The site on this target, a bacterial colicin D immunity protein domain-containing protein, posed a mixed chemical problem. Its helices exposed tryptophan, leucine and methionine side chains among acidic and basic ones, and the neighbouring loops offered mostly polar groups. A binder had to cover the greasy parts while giving partners to the polar atoms it buried.

Target sequence: MNYHQTLMKMIERLISGEWSVSKFENEYYDFYLEEVPDKALSDEDSQFFGLVQEKLDWTDAAPDPESRSYGWMNHNEFIQLVQQQRDLYWNELRNQQPS

Starting binder, a 124-residue nanobody (VHH): QVQLVESGGGLVQAGGSLRLSCAASERIEDMLLLGWFRQAPGKEREFVAAIMNFDSSTDYADSVKGRFTISRDNNKNTISLQMNSLKPEDTAVYYCAAKGSTGVSSSPESYFHWGQGTQVTVSS

Predicted starting complex, target first:
């Protein structure tokens, strides 16, 4: 199983609009939490994919004003956040230095 | 674990071309990213070009866009960098790089792998 590529493919399908947030939630949530083994990802990669999972837990199609005051976001905001975090992750890879 | 071996470096006149090649010990189609970086004397290693394997998209440093082309050959298990219109500023050691995945082999790690480098020198 190529866990890293599978997770990245899911994220790109969300960003591109091929998948709705609802579809992404159904596929990503269980895969990341239940199928990806411990140590299958580096700490840095786990941090990125874990942040996406965390923000998904705070996403609703139509959060009311009270929910928004607690930090809930709508679907478009989630997609934008994921795209921003993917861009930061990609920039980190571009700046990779040997240890 | 993953071994990457570059070839094709050398001395070339400005305006000339070189093609770098990189042989990998593991299947390149199982990597997340395949790429080339370079390091000029006294400078940090900098990004040159990459392929993201999951969608085959490519990315290039601004300084090489339009002149360099990254490609892969899954059958030969090689990554290539075609470098055209070379400039003295392109003089550097060029490193093949790959970001692996832990789901392909018995190795559970996902991290960057680096080749030993090949020297490219562009004379004016």
């Amino acid at each position: 199983m190529n866990y890293h590529q599978t997770l990245m493919k899911m994220i790109e399908r969300l960003i591109s609009g091929e998948w709705s947030v609802s579809k992404f939630e159904n596929e990503y949530y269980d895969f990341y939490l239940e199928e990806v083994p411990d140590k299958a990802l580096s700490d840095e990669d786990s941090q990125f994919f874990g942040l996406v999972q965390e923000k998904l837990d705070w996403t609703d199609a139509a959060p009311d004003p009270e929910s928004r005051s607690y930090g809930w976001m709508n679907h478009n905001e989630f997609i934008q956040l994921v795209q921003q975090q993917r861009d930061l992750y990609w920039n980190e890879l571009r700046n990779q230095q040997p240890s | 674990q993953v071994q990457l071996v570059e070839s094709g470096g050398g001395l070339v006149q400005a305006g000339g071309s070189l093609r770098l090649s990189c042989a990998a010990s593991e299947r390149i189609e199982d990597m997340l990213l395949l790429g080339w970086f370079r390091q000029a004397p006294g400078k940090e290693r900098e990004f040159v070009a990459a392929i993201m394997n999951f969608d085959s998209s490519t990315d290039y440093a601004d300084s090489v866009k339009g002149r360099f082309t990254i490609s892969r050959d899954n059958n030969k298990n090689t990554i290539s960098l075609q470098m055209n219109s070379l400039k003295p500023e392109d003089t550097a050691v060029y490193y093949c790089a790959a970001k692996g995945s832990t789901g392909v082999s018995s190795s559970p790690e996902s991290y960057f792998h680096w080749g030993q480098g090949t020297q490219v020198t562009v004379s004016s």

Residues are numbered sequentially along each chain, without an antibody numbering scheme. Every structure here, and every gain, loss or tie in binding, was computed rather than measured.

In the starting model, the binder's CDR1 lay along the target's N-terminal region, from Asn2 to Met8. CDR2 reached from target Met8 and Glu12 across to Trp90 and Arg94, while CDR3 met Asp45 and Leu93, and framework residues covered the C-terminal tail. This design was the first running best.

## Variant 1: Ser110Val

Once Ser110Val was made, the predicted interaction with the target was undermined. Ser110, in CDR3, had only grazed target Ser42 and Asp45, and the valine variant could not be placed reliably. A branched, nonpolar group may have been a poor neighbour for that hydroxyl and carboxylate. Serine was retained.

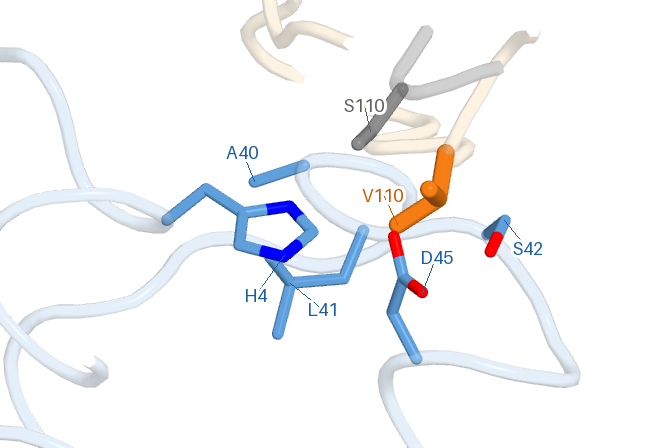
Ser110Val, laid onto the earlier design's pose near target His4, Ser42 and Asp45, with the old side chain gray, the new one orange and target residues blue. Each close-up shows one of several predicted models, with close polar atoms joined by dashes; some don't hold up in repeat predictions, and the text doesn't count them.

## Variant 2: Met52Ile

The sequence containing Met52Ile was predicted to bind more loosely than the running best. Met52, in CDR2, had rested against target Trp90, but with isoleucine no dependable binding geometry emerged. Isoleucine is also hydrophobic, so the likelier problem was shape: it is shorter and branches next to the backbone. The substitution was dropped.

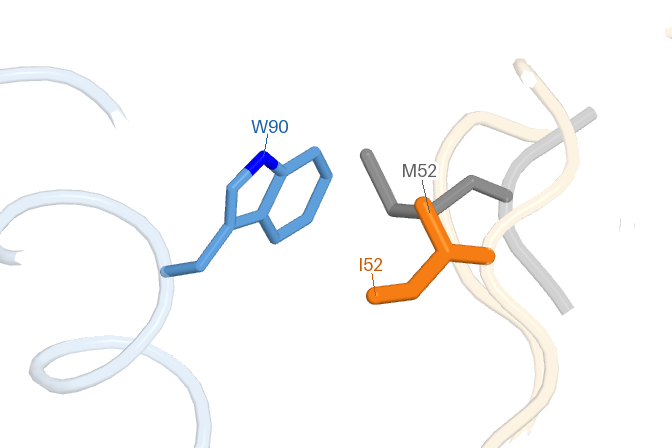
Met52Ile beside target Trp90.

## Variant 3: Asp59Phe, Thr102Glu and Ser110Arg

The binder with Asp59Phe, Thr102Glu and Ser110Arg underperformed the running best in the modelling. Asp59, in CDR2, had formed a salt bridge with target Arg94 and a hydrogen bond to Trp90, neither of which a phenylalanine side chain can make. In CDR3, Thr102 had brushed target Tyr3 and Ala40, and Ser110 had brushed Ser42 and Asp45.

The variant's position on the target was uncertain. Removing the carboxylate was a plausible cause, though the two new charges in CDR3 could also have contributed. None of the three was kept.

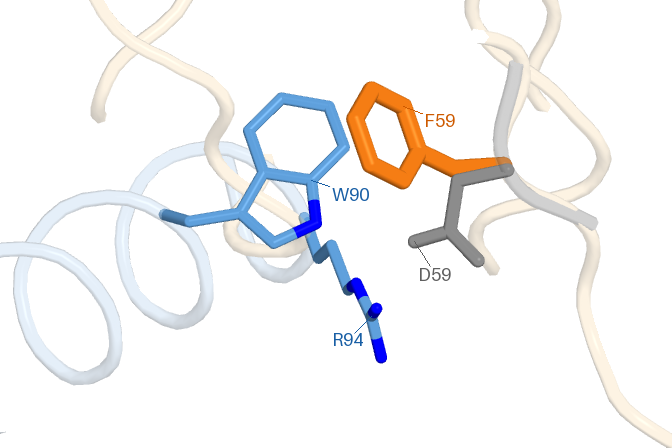
Asp59Phe, overlaid on the earlier design's pose, with target Trp90 and Arg94.

## Variant 4: Phe54Leu

With Phe54Leu in place, the computed interaction was weakened. The ring of Phe54, in CDR2, had lain across target Met8, Lys9 and Glu12, a helical surface with both nonpolar and charged groups. The leucine variant gave no trustworthy pose, so its contacts could not explain the loss, beyond showing that hydrophobicity alone was apparently not enough here. Phenylalanine stayed.

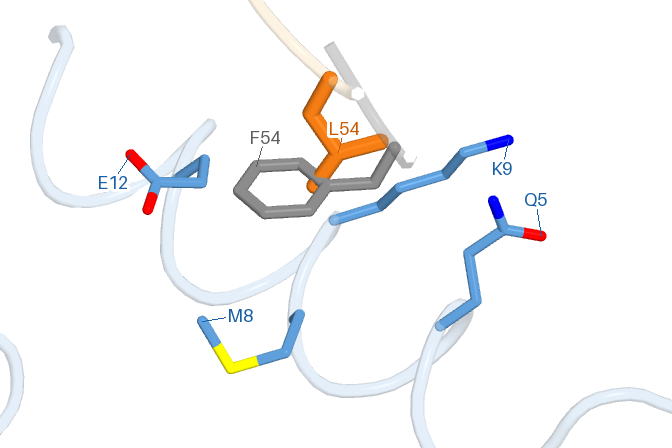
Phe54Leu with target Gln5, Met8, Lys9 and Glu12.

## Variant 5: Met31Ala

The sequence containing Met31Ala was predicted to bind more tightly. This CDR1 residue hydrogen-bonded to target Gln5 through its backbone, and alanine preserved that bond. Elsewhere, binder Leu32 gained contact with Gln5, and Ser110 formed hydrogen bonds to the side chain and backbone of target Ser42. Trimming a side chain that the bond did not need may have let the loops settle closer. This variant became the running best.

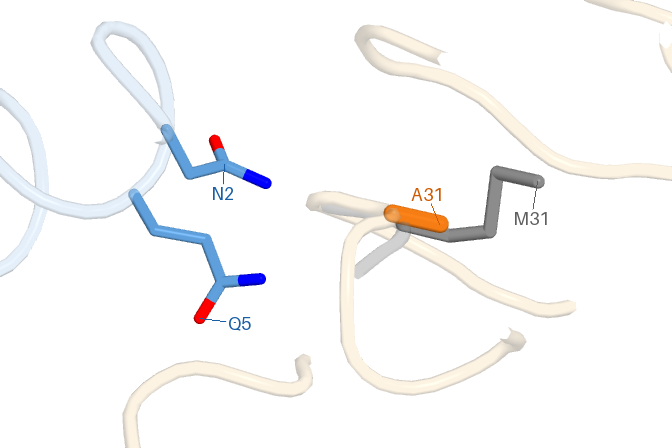
Met31Ala near target Asn2 and Gln5.

## Variant 6: Glu29Asp, Leu32Gly and Asn53Ser

The binder with Glu29Asp, Leu32Gly and Asn53Ser fell far short of the running best in predicted binding. In CDR1, Glu29 had made a backbone hydrogen bond to target Gln5, and Leu32 had nestled against His4, Gln5 and Met8. Asn53, in CDR2, had only skimmed Gln5.

No reliable complex was obtained. Glycine removed the whole leucine side chain and added flexibility, making it the natural suspect, but its effect was not isolated. All three were discarded.

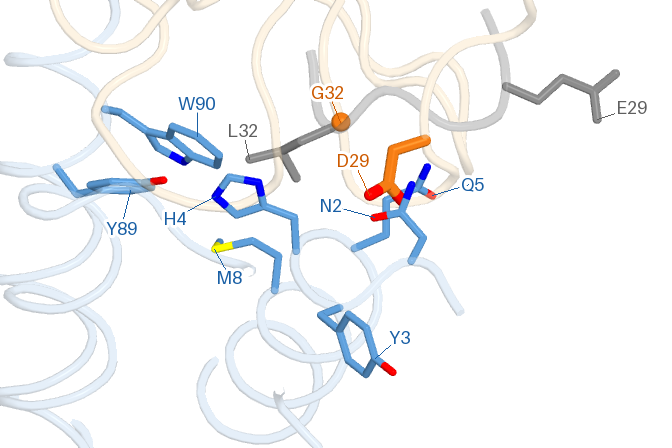
Leu32Gly and Glu29Asp, superimposed on the earlier design's pose, with target His4, Gln5, Met8 and Trp90 among the residues drawn.

## Variant 7: Tyr111Ser

Once Tyr111Ser was made, the modelled interaction was strengthened. Tyr111, in CDR3, had leaned on target Ser42, whereas the serine had no persistent contact with the target. Binder Ser110 also lost its packing against target Leu41. These losses did not explain the gain, although a bulky ring may have been awkward beside this polar loop. The variant became the running best.

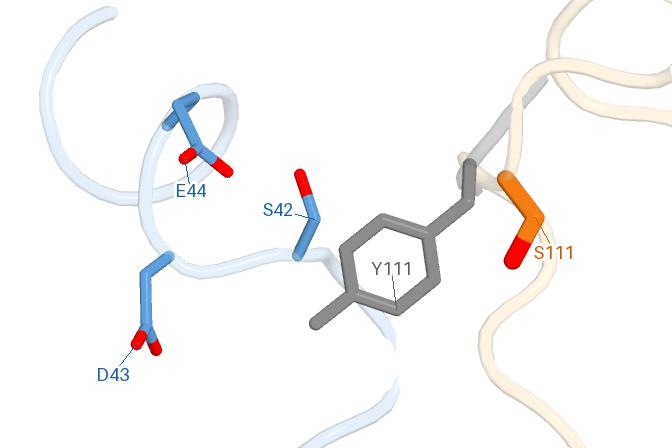
Tyr111Ser near target Ser42, Asp43 and Glu44.

## Variant 8: Met52Arg

The sequence containing Met52Arg was predicted to bind with essentially unchanged tightness. Arginine lay against target Trp90 as methionine had, while binder Leu32 picked up target Tyr89 and framework Phe37 picked up Gln96. Set beside the isoleucine result, this suggested that position 52 suited a long, flexible side chain, charged or not. The running best was not replaced.

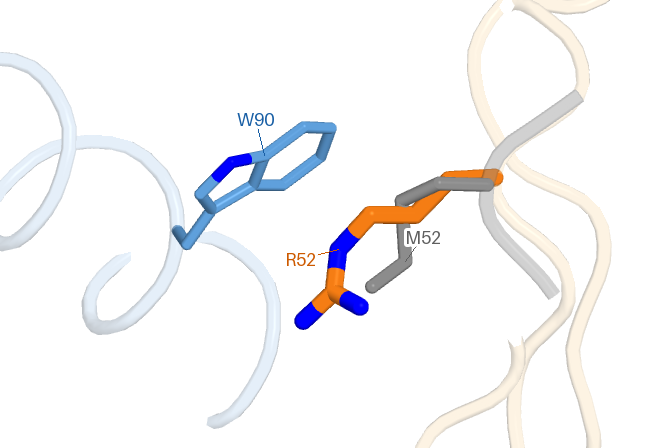
Met52Arg beside target Trp90.

## Variant 9: Phe112Leu

The binder with Phe112Leu was computed to underperform the running best by a wide margin. Phe112, in CDR3, had covered target Leu93 and Gln96, where the last helix gives way to the tail. With leucine, the binder had no well-defined placement. The broad, flat ring probably filled this space, or supported CDR3, in a way that leucine could not. Phe112 was retained.

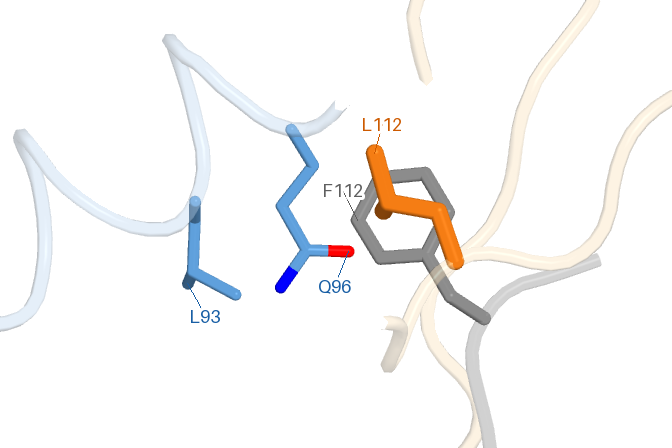
Phe112Leu with target Leu93 and Gln96.

## Variant 10: Met52Arg, Ser107Asp and Ser110Gly

Together, Met52Arg, Ser107Asp and Ser110Gly strengthened the predicted interaction. Arg52 kept the contact with target Trp90, and CDR3 position 107 made no lasting target contact as either serine or aspartate. Ser110 had touched target His4 and hydrogen-bonded to Asp45 and the Ser42 backbone, but glycine only brushed His4 and Asp45.

Meanwhile, binder Glu109 gained a backbone-to-backbone hydrogen bond with target Ser42, and Leu32 reached Tyr89. Glycine may have let the loop rearrange. Since Met52Arg alone had been neutral, the CDR3 changes probably mattered, but neither could be credited individually. All three entered the running best.

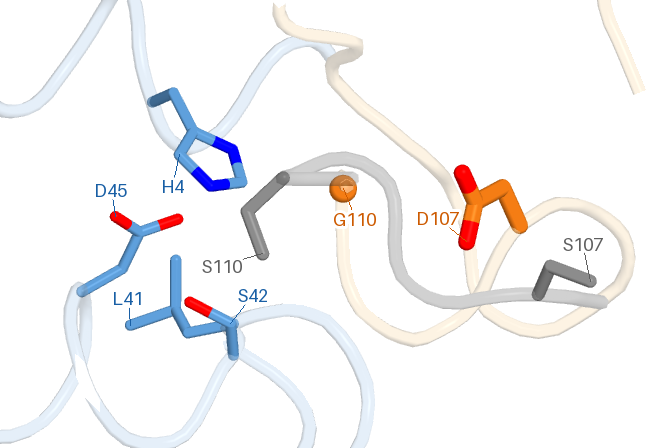
Ser110Gly and Ser107Asp with target His4, Leu41, Ser42 and Asp45.

## Variant 11: Leu32Arg, Phe54Asn and Asp59Glu

The sequence containing Leu32Arg, Phe54Asn and Asp59Glu was predicted to bind far more loosely. Leu32 had bridged two target helices, touching His4, Gln5 and Met8 on one and Tyr89 and Trp90 on the other. Phe54 had contacted Gln5, Met8, Glu12 and Trp90, and Asp59 had paired with Arg94.

The variant could not be positioned with confidence. Burying a charge in the leucine's place was probably costly, though the lost ring and longer acid may have shared the blame. The set was dropped.

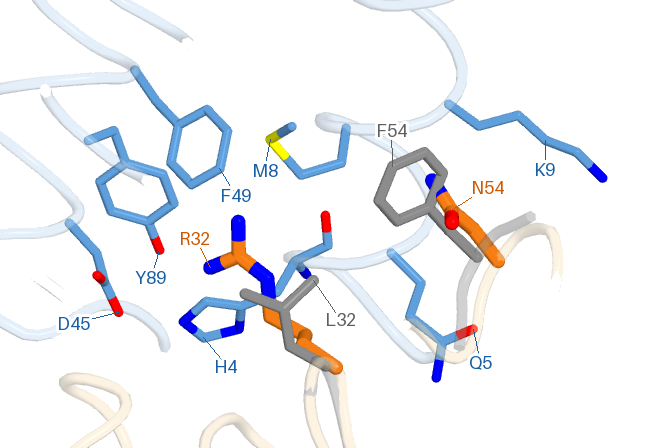
Leu32Arg and Phe54Asn, laid onto the earlier design's pose, with target residues including His4, Gln5, Met8 and Tyr89.

## Variant 12: Asp30Phe, Asn53Asp and Ser101Pro

The binder with Asp30Phe, Asn53Asp and Ser101Pro trailed far behind the running best in the calculations. Asp30, in CDR1, had made a backbone hydrogen bond to target Asn2, and Asn53 had lightly touched Gln5. Ser101, in CDR3, had sat against His4 and hydrogen-bonded to it.

No credible pose remained. Proline lacks both a hydroxyl and a backbone NH and restricts loop shape, but its effect could not be separated from the added ring and charge. None was carried forward.

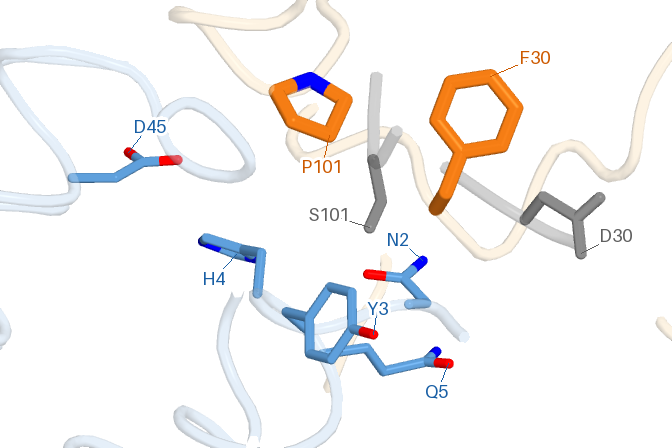
Asp30Phe and Ser101Pro with target Asn2, Tyr3, His4, Gln5 and Asp45.

## Variant 13: Leu32Trp

After Leu32Trp, the modelled interaction was weaker. Tryptophan kept the leucine's contacts with target His4, Gln5, Tyr89 and Trp90, but exchanged Met8 for Leu93. Binder Phe54 also drew away from target Gln5, and Glu109 lost its packing against Ser42. The larger ring appeared to disturb the surrounding fit, and leucine stayed.

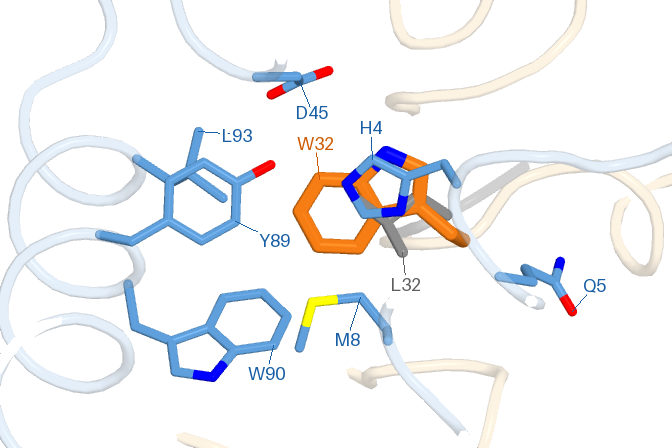
Leu32Trp among target His4, Met8, Tyr89, Trp90 and Leu93.

## Variant 14: Phe54Thr

The sequence containing Phe54Thr was expected to bind more tightly than the running best. Threonine kept contact with target Gln5 and Met8, gave up Glu12 and Trp90, and added Lys9. Binder Glu109 lost its hydrogen bond and packing with target Ser42, and Asp55 came close to the like-charged Glu12.

These contacts did not clearly account for the gain. A compact, partly polar residue may have suited this mixed surface, which would fit leucine's poor showing, although leucine was tried in an earlier background. This variant became the running best.

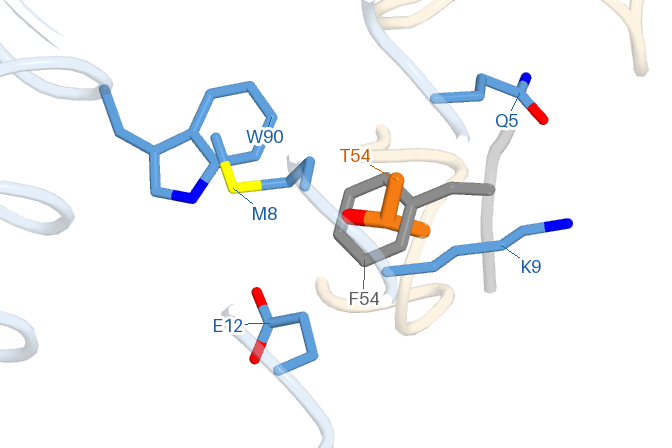
Phe54Thr with target Gln5, Met8, Lys9, Glu12 and Trp90.

## Variant 15: Ala31Phe, Leu32Ala and Thr102Ser

The binder with Ala31Phe, Leu32Ala and Thr102Ser greatly underperformed the running best in predicted binding. Position 31 lost its backbone hydrogen bond to target Gln5. Ala32 only grazed His4, Gln5 and Trp90, and no longer reached Met8 or Tyr89.

Thr102 had rested on target Ala40, whereas Ser102 touched Asn2 and Tyr3 and hydrogen-bonded to the backbones of Tyr3, His4 and Ala40. Binder Glu109 also regained its backbone bond to Ser42. These polar gains apparently could not offset the losses in CDR1, and the set was discarded.

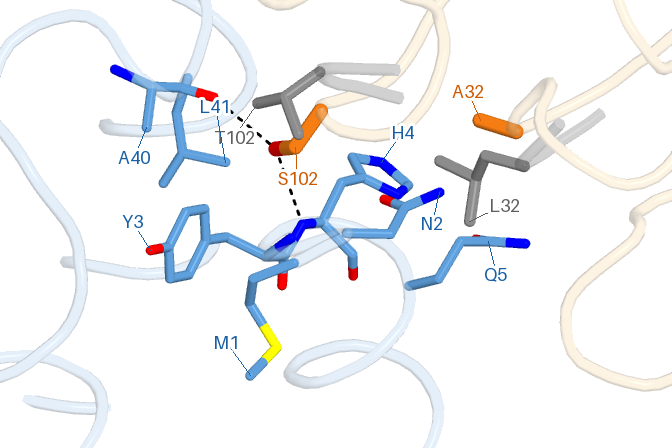
Thr102Ser and Leu32Ala with target residues including Asn2, Tyr3, His4, Gln5 and Ala40.

## Variant 16: Gly100Ser

Once Gly100Ser was made, the predicted interaction was severely undermined. Gly100, in CDR3, had lightly touched target His4. Serine made no stable target contact, and binder Leu32 lost Tyr89. Such small contact changes hardly explained the size of the drop, so the loop may have needed a backbone conformation or tight spacing available only to glycine. Gly100 was retained.

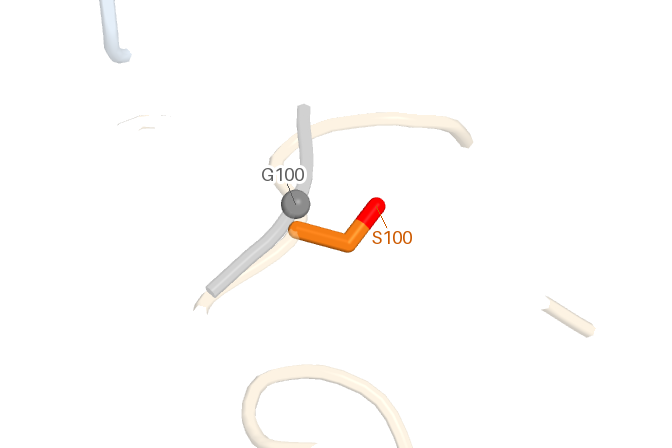
Gly100Ser, with no target residue close enough to be drawn.

## The final design and the target's preferences

The best design overall was variant 14, carrying Met31Ala, Met52Arg, Phe54Thr, Ser107Asp, Ser110Gly and Tyr111Ser. It was predicted to bind far better than the starting nanobody, with a confidently modelled interface.

Final sequence: QVQLVESGGGLVQAGGSLRLSCAASERIEDALLLGWFRQAPGKEREFVAAIRNTDSSTDYADSVKGRFTISRDNNKNTISLQMNSLKPEDTAVYYCAAKGSTGVSSDPEGSFHWGQGTQVTVSS

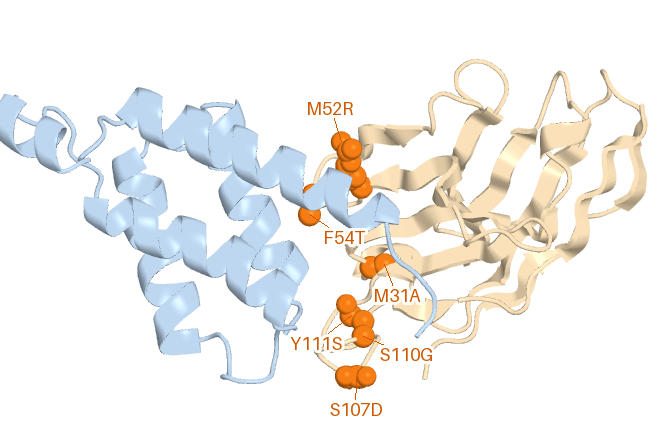
The whole final complex, with the target pale blue, the binder pale orange and side chains that differ from the start shown as orange spheres.

The predictions favored a medium-sized aliphatic residue at binder position 32, bridging target His4 and Met8 to Tyr89 and Trp90, and an aromatic ring at 112, over Leu93 and Gln96. They favored a long, flexible side chain at 52, against Trp90, and a compact threonine at 54. The CDR1 backbone at 29 to 31 held target Asn2 and Gln5, with alanine preferred to methionine at 31.

Salt bridges from binder Asp59 to target Arg94 and from Lys99 to Asp45 persisted, as did framework contacts from Arg45 and Trp114 to the target's tail, though none of these was tested alone. In CDR3, the models favored glycine at 100 and small residues at 110 and 111, near the target's Ser42 loop.

The predictions argued against tryptophan at 32, isoleucine at 52, leucine at 54 or 112, serine at 100 and valine at 110. Combinations that shrank or charged position 32 also fared poorly. Overall, they favored well-fitted nonpolar contacts and uncrowded loops over added bulk or extra hydrogen bonds.